Student: The target is the phosphocarrier protein HPr from Anaerolineaceae: MKELNIYLNNQSGLHARPAKNFVNFVKEYSSDIAVLHGGKKANGKSLISILTLGVESGSTIKIEITGEDEEAAFSSLKESIEKGLLGE
The starting antibody Fv is: VH: EVQLVQSGAEVKKPGESLKISCRGSGYSFTSNTVGWVRQMPGKGLEWMGIIKLNFGDTRYSPSFQGQVTISADKSINTAYLQWSSLKASDTAMYYCARSNFIGVGPGGPYEYWGQGTLVTVSS VL: DIQMTQSPSSLSASVGDRVTITCRASQSIRKALNWYQQKPGKTPKLLIYAASTLQSGVPSRFSGSGSGTDFTLTISSLQPEDFATYYCQQAFGNSPVSFGQGTKVEIK

The predicted pose of the binder on its target:
């Protein structure tokens, strides 16, 4: 299992376009993707699940990645978030 | 354990150049962003800018744009802060700082701080 | 650019007192506000991030609140080791990072 800690200091948090971009990105990997916030866990490949978390801008989330391609998913997701996957 | 080790104290004259370093070591480097913070004697913290170690991208505070150069050598996990011509007003403590969070833009909670490098510039 | 105004600039309080420090942003920063403690001659230490989340190892007498433009750091019962200068720091979006000017806490 690989973990990423994300500081969502972007404009929109994890709503609308950032949420859609995230889901579309992680769906390409076979690993299970979980998003944790405020003691709740969401399926990272489910847009409805992500939106239900209601993560506001300025919050933090943890992403747990588990599966055969977890190393590739971890490295690619980390780089993509750093390059603006979740917007500014 | 993540550690940030800065180069030693410097005593310089106005007009001299200087390059100070901040080397990261430890178990995990999930963040690739190193920030630099100035603290003049008896004054508060001032954000100078950051570099993303993996990409070499820099971002400067408007107050420090053109005043210093931030650079890195990611092969040795080291960031640098550099002056081409020091002024007496550059006398300060300089901290490097990092976050274990991946964030958008230059900000982030700075969880890890170097011990500081005291730079004294006197004529 | 986002300016941070911290108040008061300094305060004196007795051990056991409740201490409140405020930080105001020139525009909304949502919850992108962090608090640091710096003791004399020491490096800064992160206390609180994301406005209200306590950093690991920080005593529970510290708490943060606020969203948007107005933020508060509270020490519920001041201890002798809490003598320090406290800084807020905004980290919103792609804006340059900025710190408040600091609040020095002294014991009477």
């Amino acid at each position: 299992m690989k973990e990423l800690n994300i500081y969502l200091n972007n404009q929109s948090g994890l709503h609308a376009r950032p949420a859609k971009n995230f889901v579309n990105f992680v769906k390409e990997y076979s690993s299970d993707i979980a998003v944790l916030h405020g003691g709740k866990k969401a399926n990272g490949k489910s847009l409805i699940s992500i939106l239900t978390l209601g993560v506001e801008s300025g919050s933090t989330i943890k992403i747990e990645i588990t599966g055969e391609d977890e190393e590739a998913a971890f490295s690619s997701l980390k780089e993509s978030i750093e390059k603006g996957l979740l917007g500014e | 354990e993540v550690q940030l080790v800065q180069s030693g104290a410097e005593v310089k004259k106005p007009g001299e150049s200087l390059k100070i370093s901040c080397r990261g070591s430890g178990y995990s480097f999930t963040s690739n962003t190193v920030g630099w913070v100035r603290q003049m004697p008896g004054k508060g913290l001032e954000w100078m800018g950051i570099i993303k170690l993996n990409f070499g991208d820099t971002r400067y505070s408007p107050s420090f744009q053109g005043q210093v150069t931030i650079s890195a050598d990611k092969s040795i996990n080291t960031a640098y802060l550099q002056w081409s011509s020091l002024k007496a007003s550059d006398t300060a403590m300089y901290y490097c700082a990092r976050s274990n969070f991946i964030g958008v833009g230059p900000g982030g909670p700075y969880e890890y701080w170097g011990q500081g490098t005291l730079v004294t510039v006197s004529s | 650019d986002i300016q941070m105004t911290q108040s008061p600039s300094s305060l004196s309080a007795s051990v056991g007192d409740r201490v409140t420090i405020t930080c105001r942003a020139s525009q909304s920063i949502r919850k992108a506000l962090n608090w640091y403690q710096q003791k004399p001659g020491k490096t800064p230490k992160l206390l609180i991030y994301a406005a209200s989340t306590l950093q690991s190892g920080v005593p529970s007498r510290f708490s943060g609140s606020g969203s948007g433009t107005d933020f508060t750091l509270t020490i519920s019962s001041l201890q002798p080791e809490d003598f320090a200068t406290y800084y807020c720091q905004q980290a919103f979006g792609n804006s340059p990072v900025s710190f408040g000017q600091g609040t020095k806490v002294e014991i009477k």
Where do they meet?

Tutor: Heavy-chain CDR3 runs along the target strand bearing Asn5 and Tyr7 and reaches the helix around Ile81, while the light-chain loops meet Asn9 and Ser57. Numbering is sequential along each chain, and residues without a chain label are the target's. Every structure and change in binding here is predicted, not measured.

Student: Heavy-chain Val104 touches Asn9, Asn10 and Glu88; light-chain Phe92 touches Gln11. Would heavy-chain V104L/light-chain F92T tighten or loosen the predicted grip?

Tutor: Loosen it greatly. No reliable pose emerges, so contacts cannot explain why.

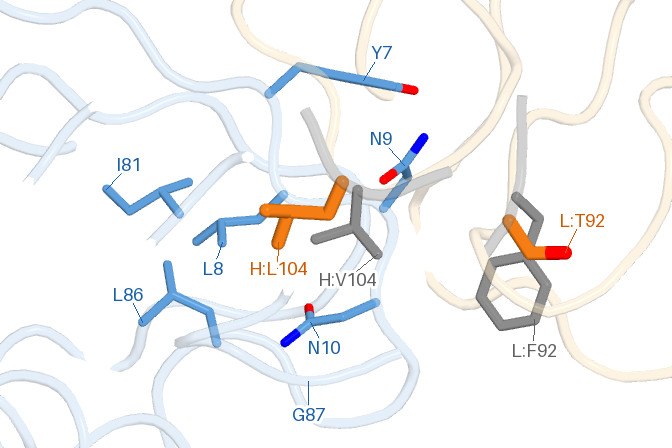
Heavy-chain V104L/light-chain F92T, with old side chains gray, new ones orange, and target residues including Asn9 and Asn10 blue. Dashes in these pictures mark polar contacts in a single prediction; only those that persist from model to model count as bonds in the text.

Student: Heavy-chain Thr30's backbone hydrogen-bonds to Lys78; light-chain Arg30 touches Ser57. After heavy-chain T30Y/light-chain R30H, is the binder predicted to attach better?

Tutor: Yes, better, making this the running best. The tyrosine grazes Lys78, the histidine keeps Ser57, and heavy-chain Phe55 gains Glu82. That packing may help, but neither edit is isolated.

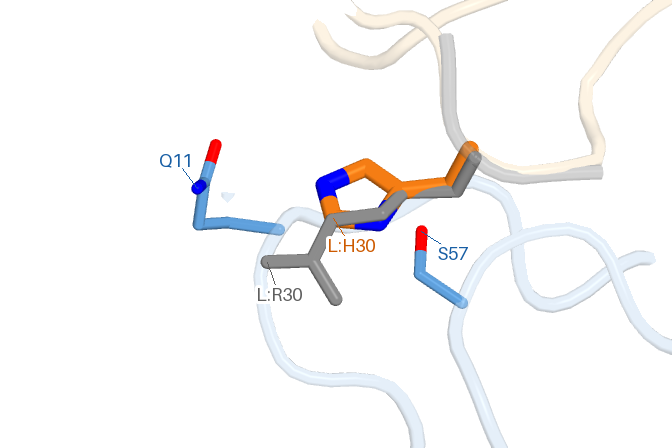
Light-chain R30H beside Gln11 and Ser57.

Student: Light-chain Ala91 contacts Tyr7 and, through its backbone, Asn9. Tag light-chain A91V: better, worse or tie.

Tutor: A predicted tie, so alanine stays. Both contacts persist, and extra light-chain bonds to Tyr7 bring no evident benefit.

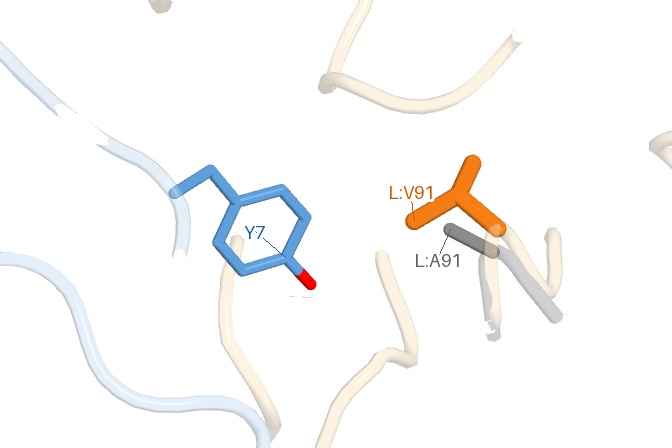
Light-chain A91V beside Tyr7.

Student: Heavy-chain Ile102 pairs backbones with Asn5 and Tyr7 and lies against Leu4, Ile6 and the helix; light-chain His30 touches Ser57. Does heavy-chain I102P/light-chain H30Y enhance predicted affinity over the running best?

Tutor: No, it is diminished. The tyrosine keeps Ser57, but the proline retains only Ile6. Lacking an amide hydrogen, proline probably disrupts the strand pairing.

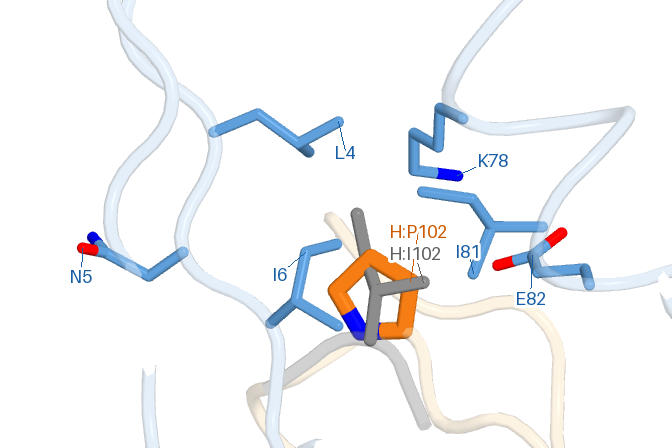
Heavy-chain I102P beside Asn5, Ile6 and Ile81.

Student: Heavy-chain Gly103 skims Tyr7 and Asn9. Does heavy-chain G103V improve affinity?

Tutor: Yes, predicted affinity improves, and the edit is kept. Valine rests against Tyr7, and heavy-chain Gly107's backbone bonds to Asn9. Replacing flexible glycine may also steady the loop.

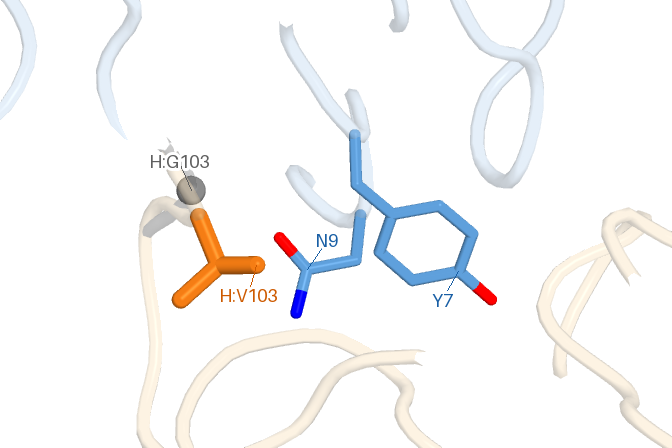
Heavy-chain G103V beside Tyr7 and Asn9.

Student: Heavy-chain Phe101 covers Asn5, Ile6, Tyr7 and Thr60; light-chain Gly93 pairs backbones with Asn9. Would heavy-chain F101L/light-chain G93L tighten or loosen the modelled grip?

Tutor: Loosen it sharply. Heavy-chain Leu101 misses Ile6 and Thr60, while light-chain Leu93 trades the backbone bond for contact with Asn10 and Gln11. Either loss could matter.

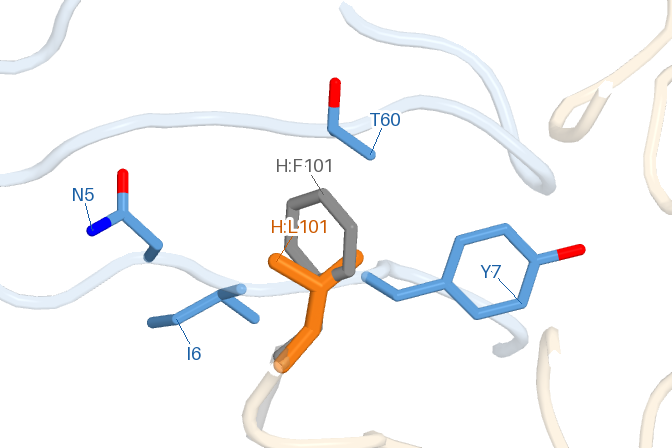
Heavy-chain F101L beside Ile6, Tyr7 and Thr60.

Student: Heavy-chain Ile102's side chain now meets Leu4, Ile6 and Lys78; light-chain Ala32 grazes Tyr7 and Gly58. Is attachment expected to be better after heavy-chain I102K/light-chain A32S?

Tutor: No, far poorer. Serine makes only glancing contacts. Lysine keeps the strand pairing and forms a salt bridge with Glu82 but leaves Leu4 and Ile6, suggesting that charge cannot replace hydrophobic packing here.

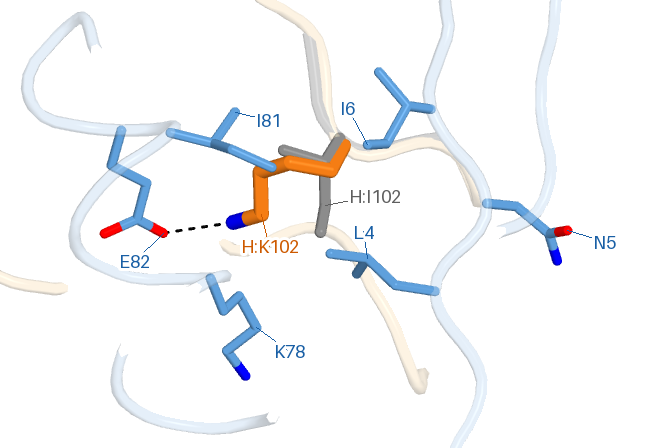
Heavy-chain I102K beside Ile6, Lys78 and Glu82.

Student: From the same isoleucine, with light-chain His30 on Ser57, tag heavy-chain I102L/light-chain H30R: better, worse or tie.

Tutor: Far better in the prediction, and both edits carry forward. Leucine keeps the strand pairing and fits against Ile6, Ile81 and Glu82; the restored arginine forms a salt bridge with Glu56. Heavy-chain Tyr30 and heavy-chain Asn54 gain hydrogen bonds to Glu3 and Glu82, respectively. Shape and charge may both contribute.

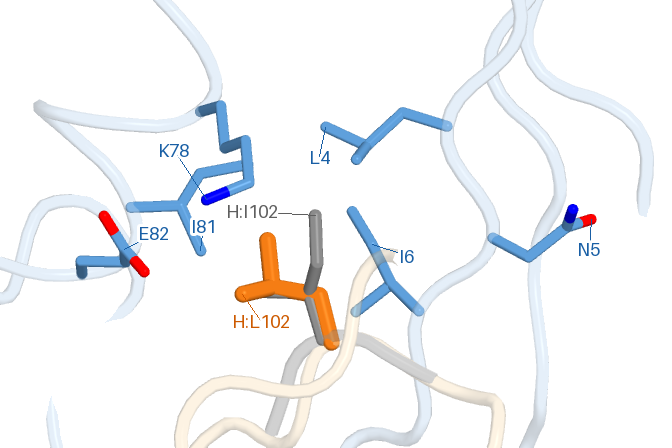
Heavy-chain I102L beside Ile6, Ile81 and Glu82.

Student: Heavy-chain Phe101 still covers Asn5 through Tyr7, and Thr60. Does the heavy-chain F101G candidate show enhanced predicted affinity?

Tutor: No, diminished. Glycine hardly reaches Asn5 and Tyr7, so the ring's broad surface probably matters.

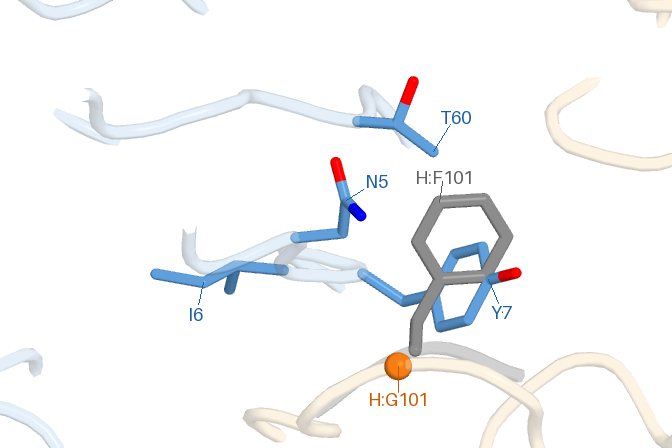
Heavy-chain F101G beside Asn5, Tyr7 and Thr60.

Student: Heavy-chain Tyr30 lies along Glu3, Leu4 and Asn5; heavy-chain Val103 now only brushes Tyr7. Does heavy-chain Y30T/V103L improve affinity?

Tutor: No, computed affinity drops. Leucine meets Tyr7, but threonine leaves the strand for Lys78, and heavy-chain Val104 loses its backbone pairing. Either loss may be responsible.

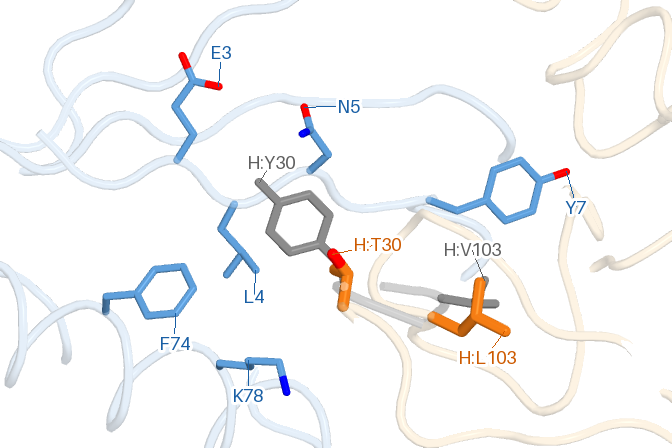
Heavy-chain Y30T/V103L beside Glu3, Tyr7 and Lys78.

Student: Heavy-chain Phe55 rests on Glu82 and Lys83. Would heavy-chain F55Y tighten or loosen the predicted grip?

Tutor: Neither, likely, so phenylalanine stays. Tyrosine covers the same residues, suggesting either ring serves, although heavy-chain Tyr30 loses Glu3 and Leu4.

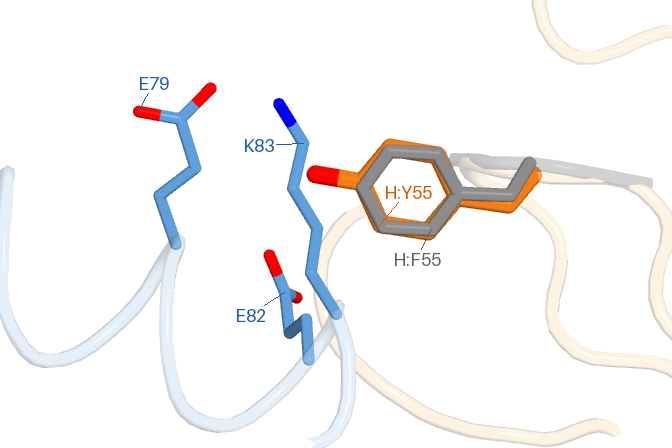
Heavy-chain F55Y beside Glu82 and Lys83.

Student: Heavy-chain Asn32 grazes Glu82, and heavy-chain Gly108 grazes Tyr7. After heavy-chain N32M/G108L, is the binder predicted to attach better?

Tutor: No, much less well. Methionine finds no lasting contact, and leucine only skims Tyr7. These contacts explain little, though added bulk might shift the loop, since heavy-chain Val104 loses its bond to Tyr7.

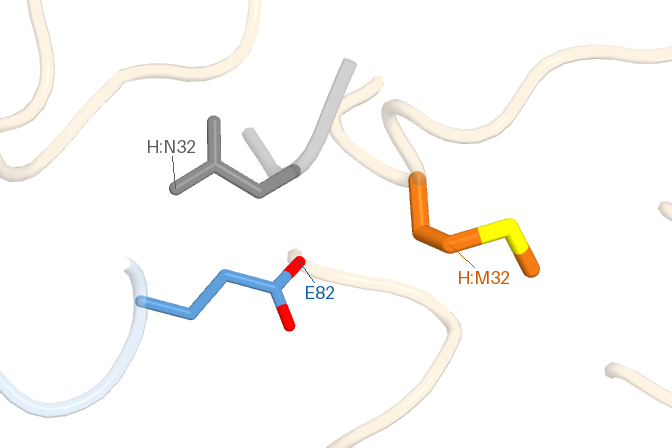
Heavy-chain N32M beside Glu82.

Student: Heavy-chain Arg59 scarcely reaches Glu88; light-chain Arg30 pairs with Glu56. Tag heavy-chain R59A/light-chain R30F: better, worse or tie.

Tutor: Far worse, as modelled. Alanine has no stable contact, and phenylalanine settles on Ser57. Losing the salt bridge is a plausible cause, though both edits remove a positive charge near a glutamate.

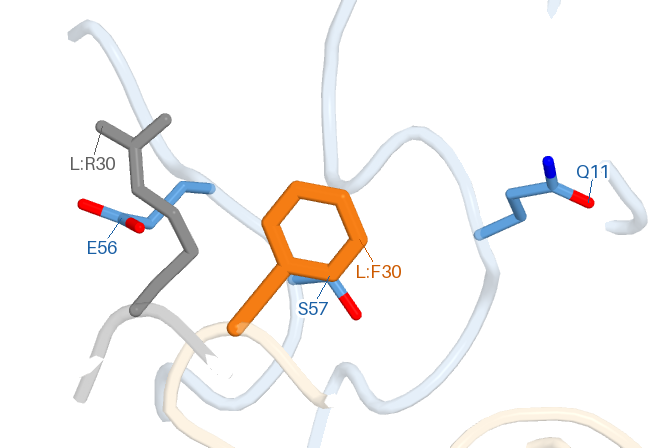
Light-chain R30F beside Glu56 and Ser57.

Student: Heavy-chain Val104 pairs backbones with Tyr7 and Asn9 and sits among Leu8, Asn10 and Leu86. Does heavy-chain V104L alone enhance predicted affinity?

Tutor: No, it is greatly diminished. Leucine adds Ile6 and still bonds to Asn9, but the backbone pairing goes. The longer side chain probably pushes the loop out of alignment.

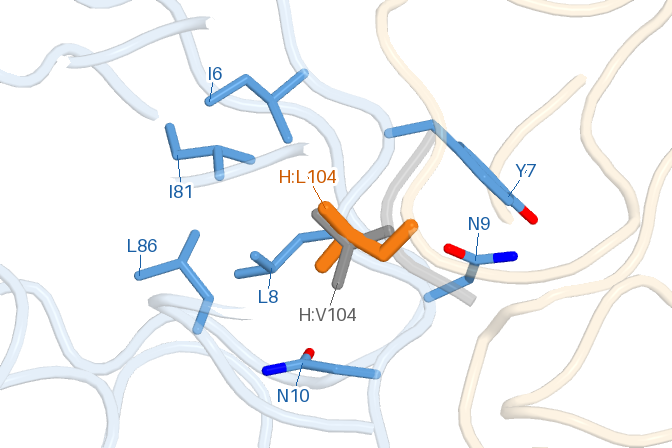
Heavy-chain V104L beside Ile6, Leu8 and Leu86.

Student: Light-chain Arg30 pairs with Glu56; light-chain Ala91 touches and hydrogen-bonds to Tyr7. Does light-chain R30Y/A91V improve affinity?

Tutor: No, predicted affinity drops steeply. Tyrosine sits on Ser57, and valine's backbone bonds to Asn9 instead. Light-chain A91V alone ties in an earlier candidate, so the lost arginine is the likelier cause.

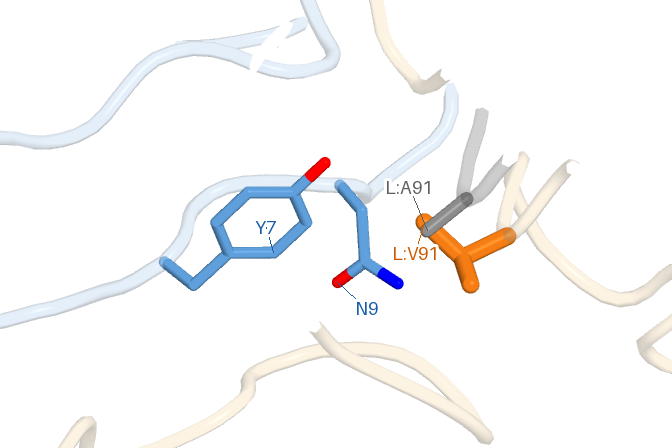
Light-chain A91V beside Tyr7 and Asn9.

Student: Heavy-chain Gly107's backbone bonds to Asn9; light-chain Ala32 rests on Gly58. Would heavy-chain G107N/light-chain A32F tighten or loosen the computed grip?

Tutor: Loosen it greatly. Asparagine keeps that bond, and phenylalanine spreads over Tyr7, Asn9, Ser57 and Gly58, yet the Glu56 salt bridge disappears. The extra bulk may displace neighbouring contacts.

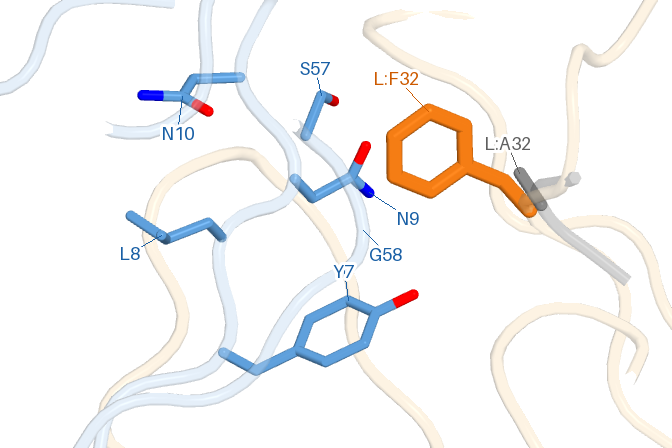
Light-chain A32F beside Tyr7 and Gly58, with the old binder laid onto the new pose.

Student: Heavy-chain Leu102 fits against Ile6, Ile81 and Glu82; heavy-chain Pro106 touches Asn9. Is attachment expected to be better after heavy-chain L102Y/P106E?

Tutor: No, far poorer. Tyrosine hydrogen-bonds to Lys78 and Glu82 but leaves Ile6, and glutamate finds no steady partner. An oversized ring or the loss of proline's rigidity could be responsible.

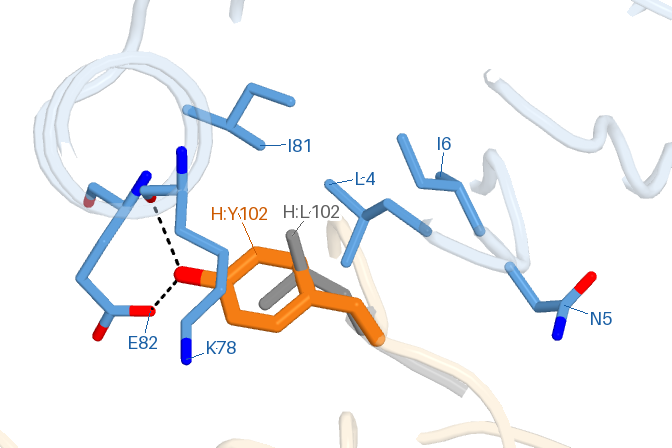
Heavy-chain L102Y beside Ile6, Lys78 and Glu82.

Student: Which candidate is best overall?

Tutor: The one carrying heavy-chain T30Y/I102L/G103V, with its light chain back to the original, is predicted to bind far better than the start: VH: EVQLVQSGAEVKKPGESLKISCRGSGYSFYSNTVGWVRQMPGKGLEWMGIIKLNFGDTRYSPSFQGQVTISADKSINTAYLQWSSLKASDTAMYYCARSNFLVVGPGGPYEYWGQGTLVTVSS VL: DIQMTQSPSSLSASVGDRVTITCRASQSIRKALNWYQQKPGKTPKLLIYAASTLQSGVPSRFSGSGSGTDFTLTISSLQPEDFATYYCQQAFGNSPVSFGQGTKVEIK

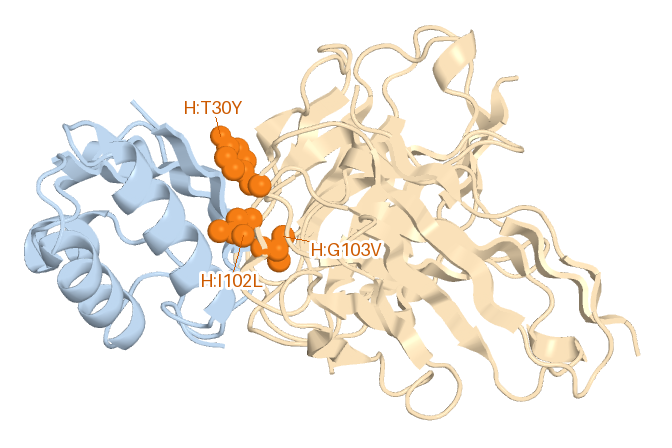
The final complex, target pale blue and binder pale orange, with heavy-chain T30Y/I102L/G103V as orange spheres.

Student: What does this target want from a binder?

Tutor: The predictions favor a heavy-chain CDR3 that pairs backbones with Asn5, Tyr7 and Asn9, supported by closely fitted hydrophobic side chains: an aromatic ring at 101, leucine at 102, and valines at 103 and 104. Around that core, they favor heavy-chain Tyr30 along the strand, a ring at heavy-chain 55 against the helix, and light-chain Arg30 where it can reach Glu56, though neither position 30 is edited alone.

They argue against removing the ring at heavy-chain 101 or lengthening heavy-chain 104. Paired edits also caution against proline, lysine or tyrosine at heavy-chain 102, and against bulk at heavy-chain 107 and 108 or light-chain 32 and 93. Extra contacts seem a poor trade when they cost the backbone pairing.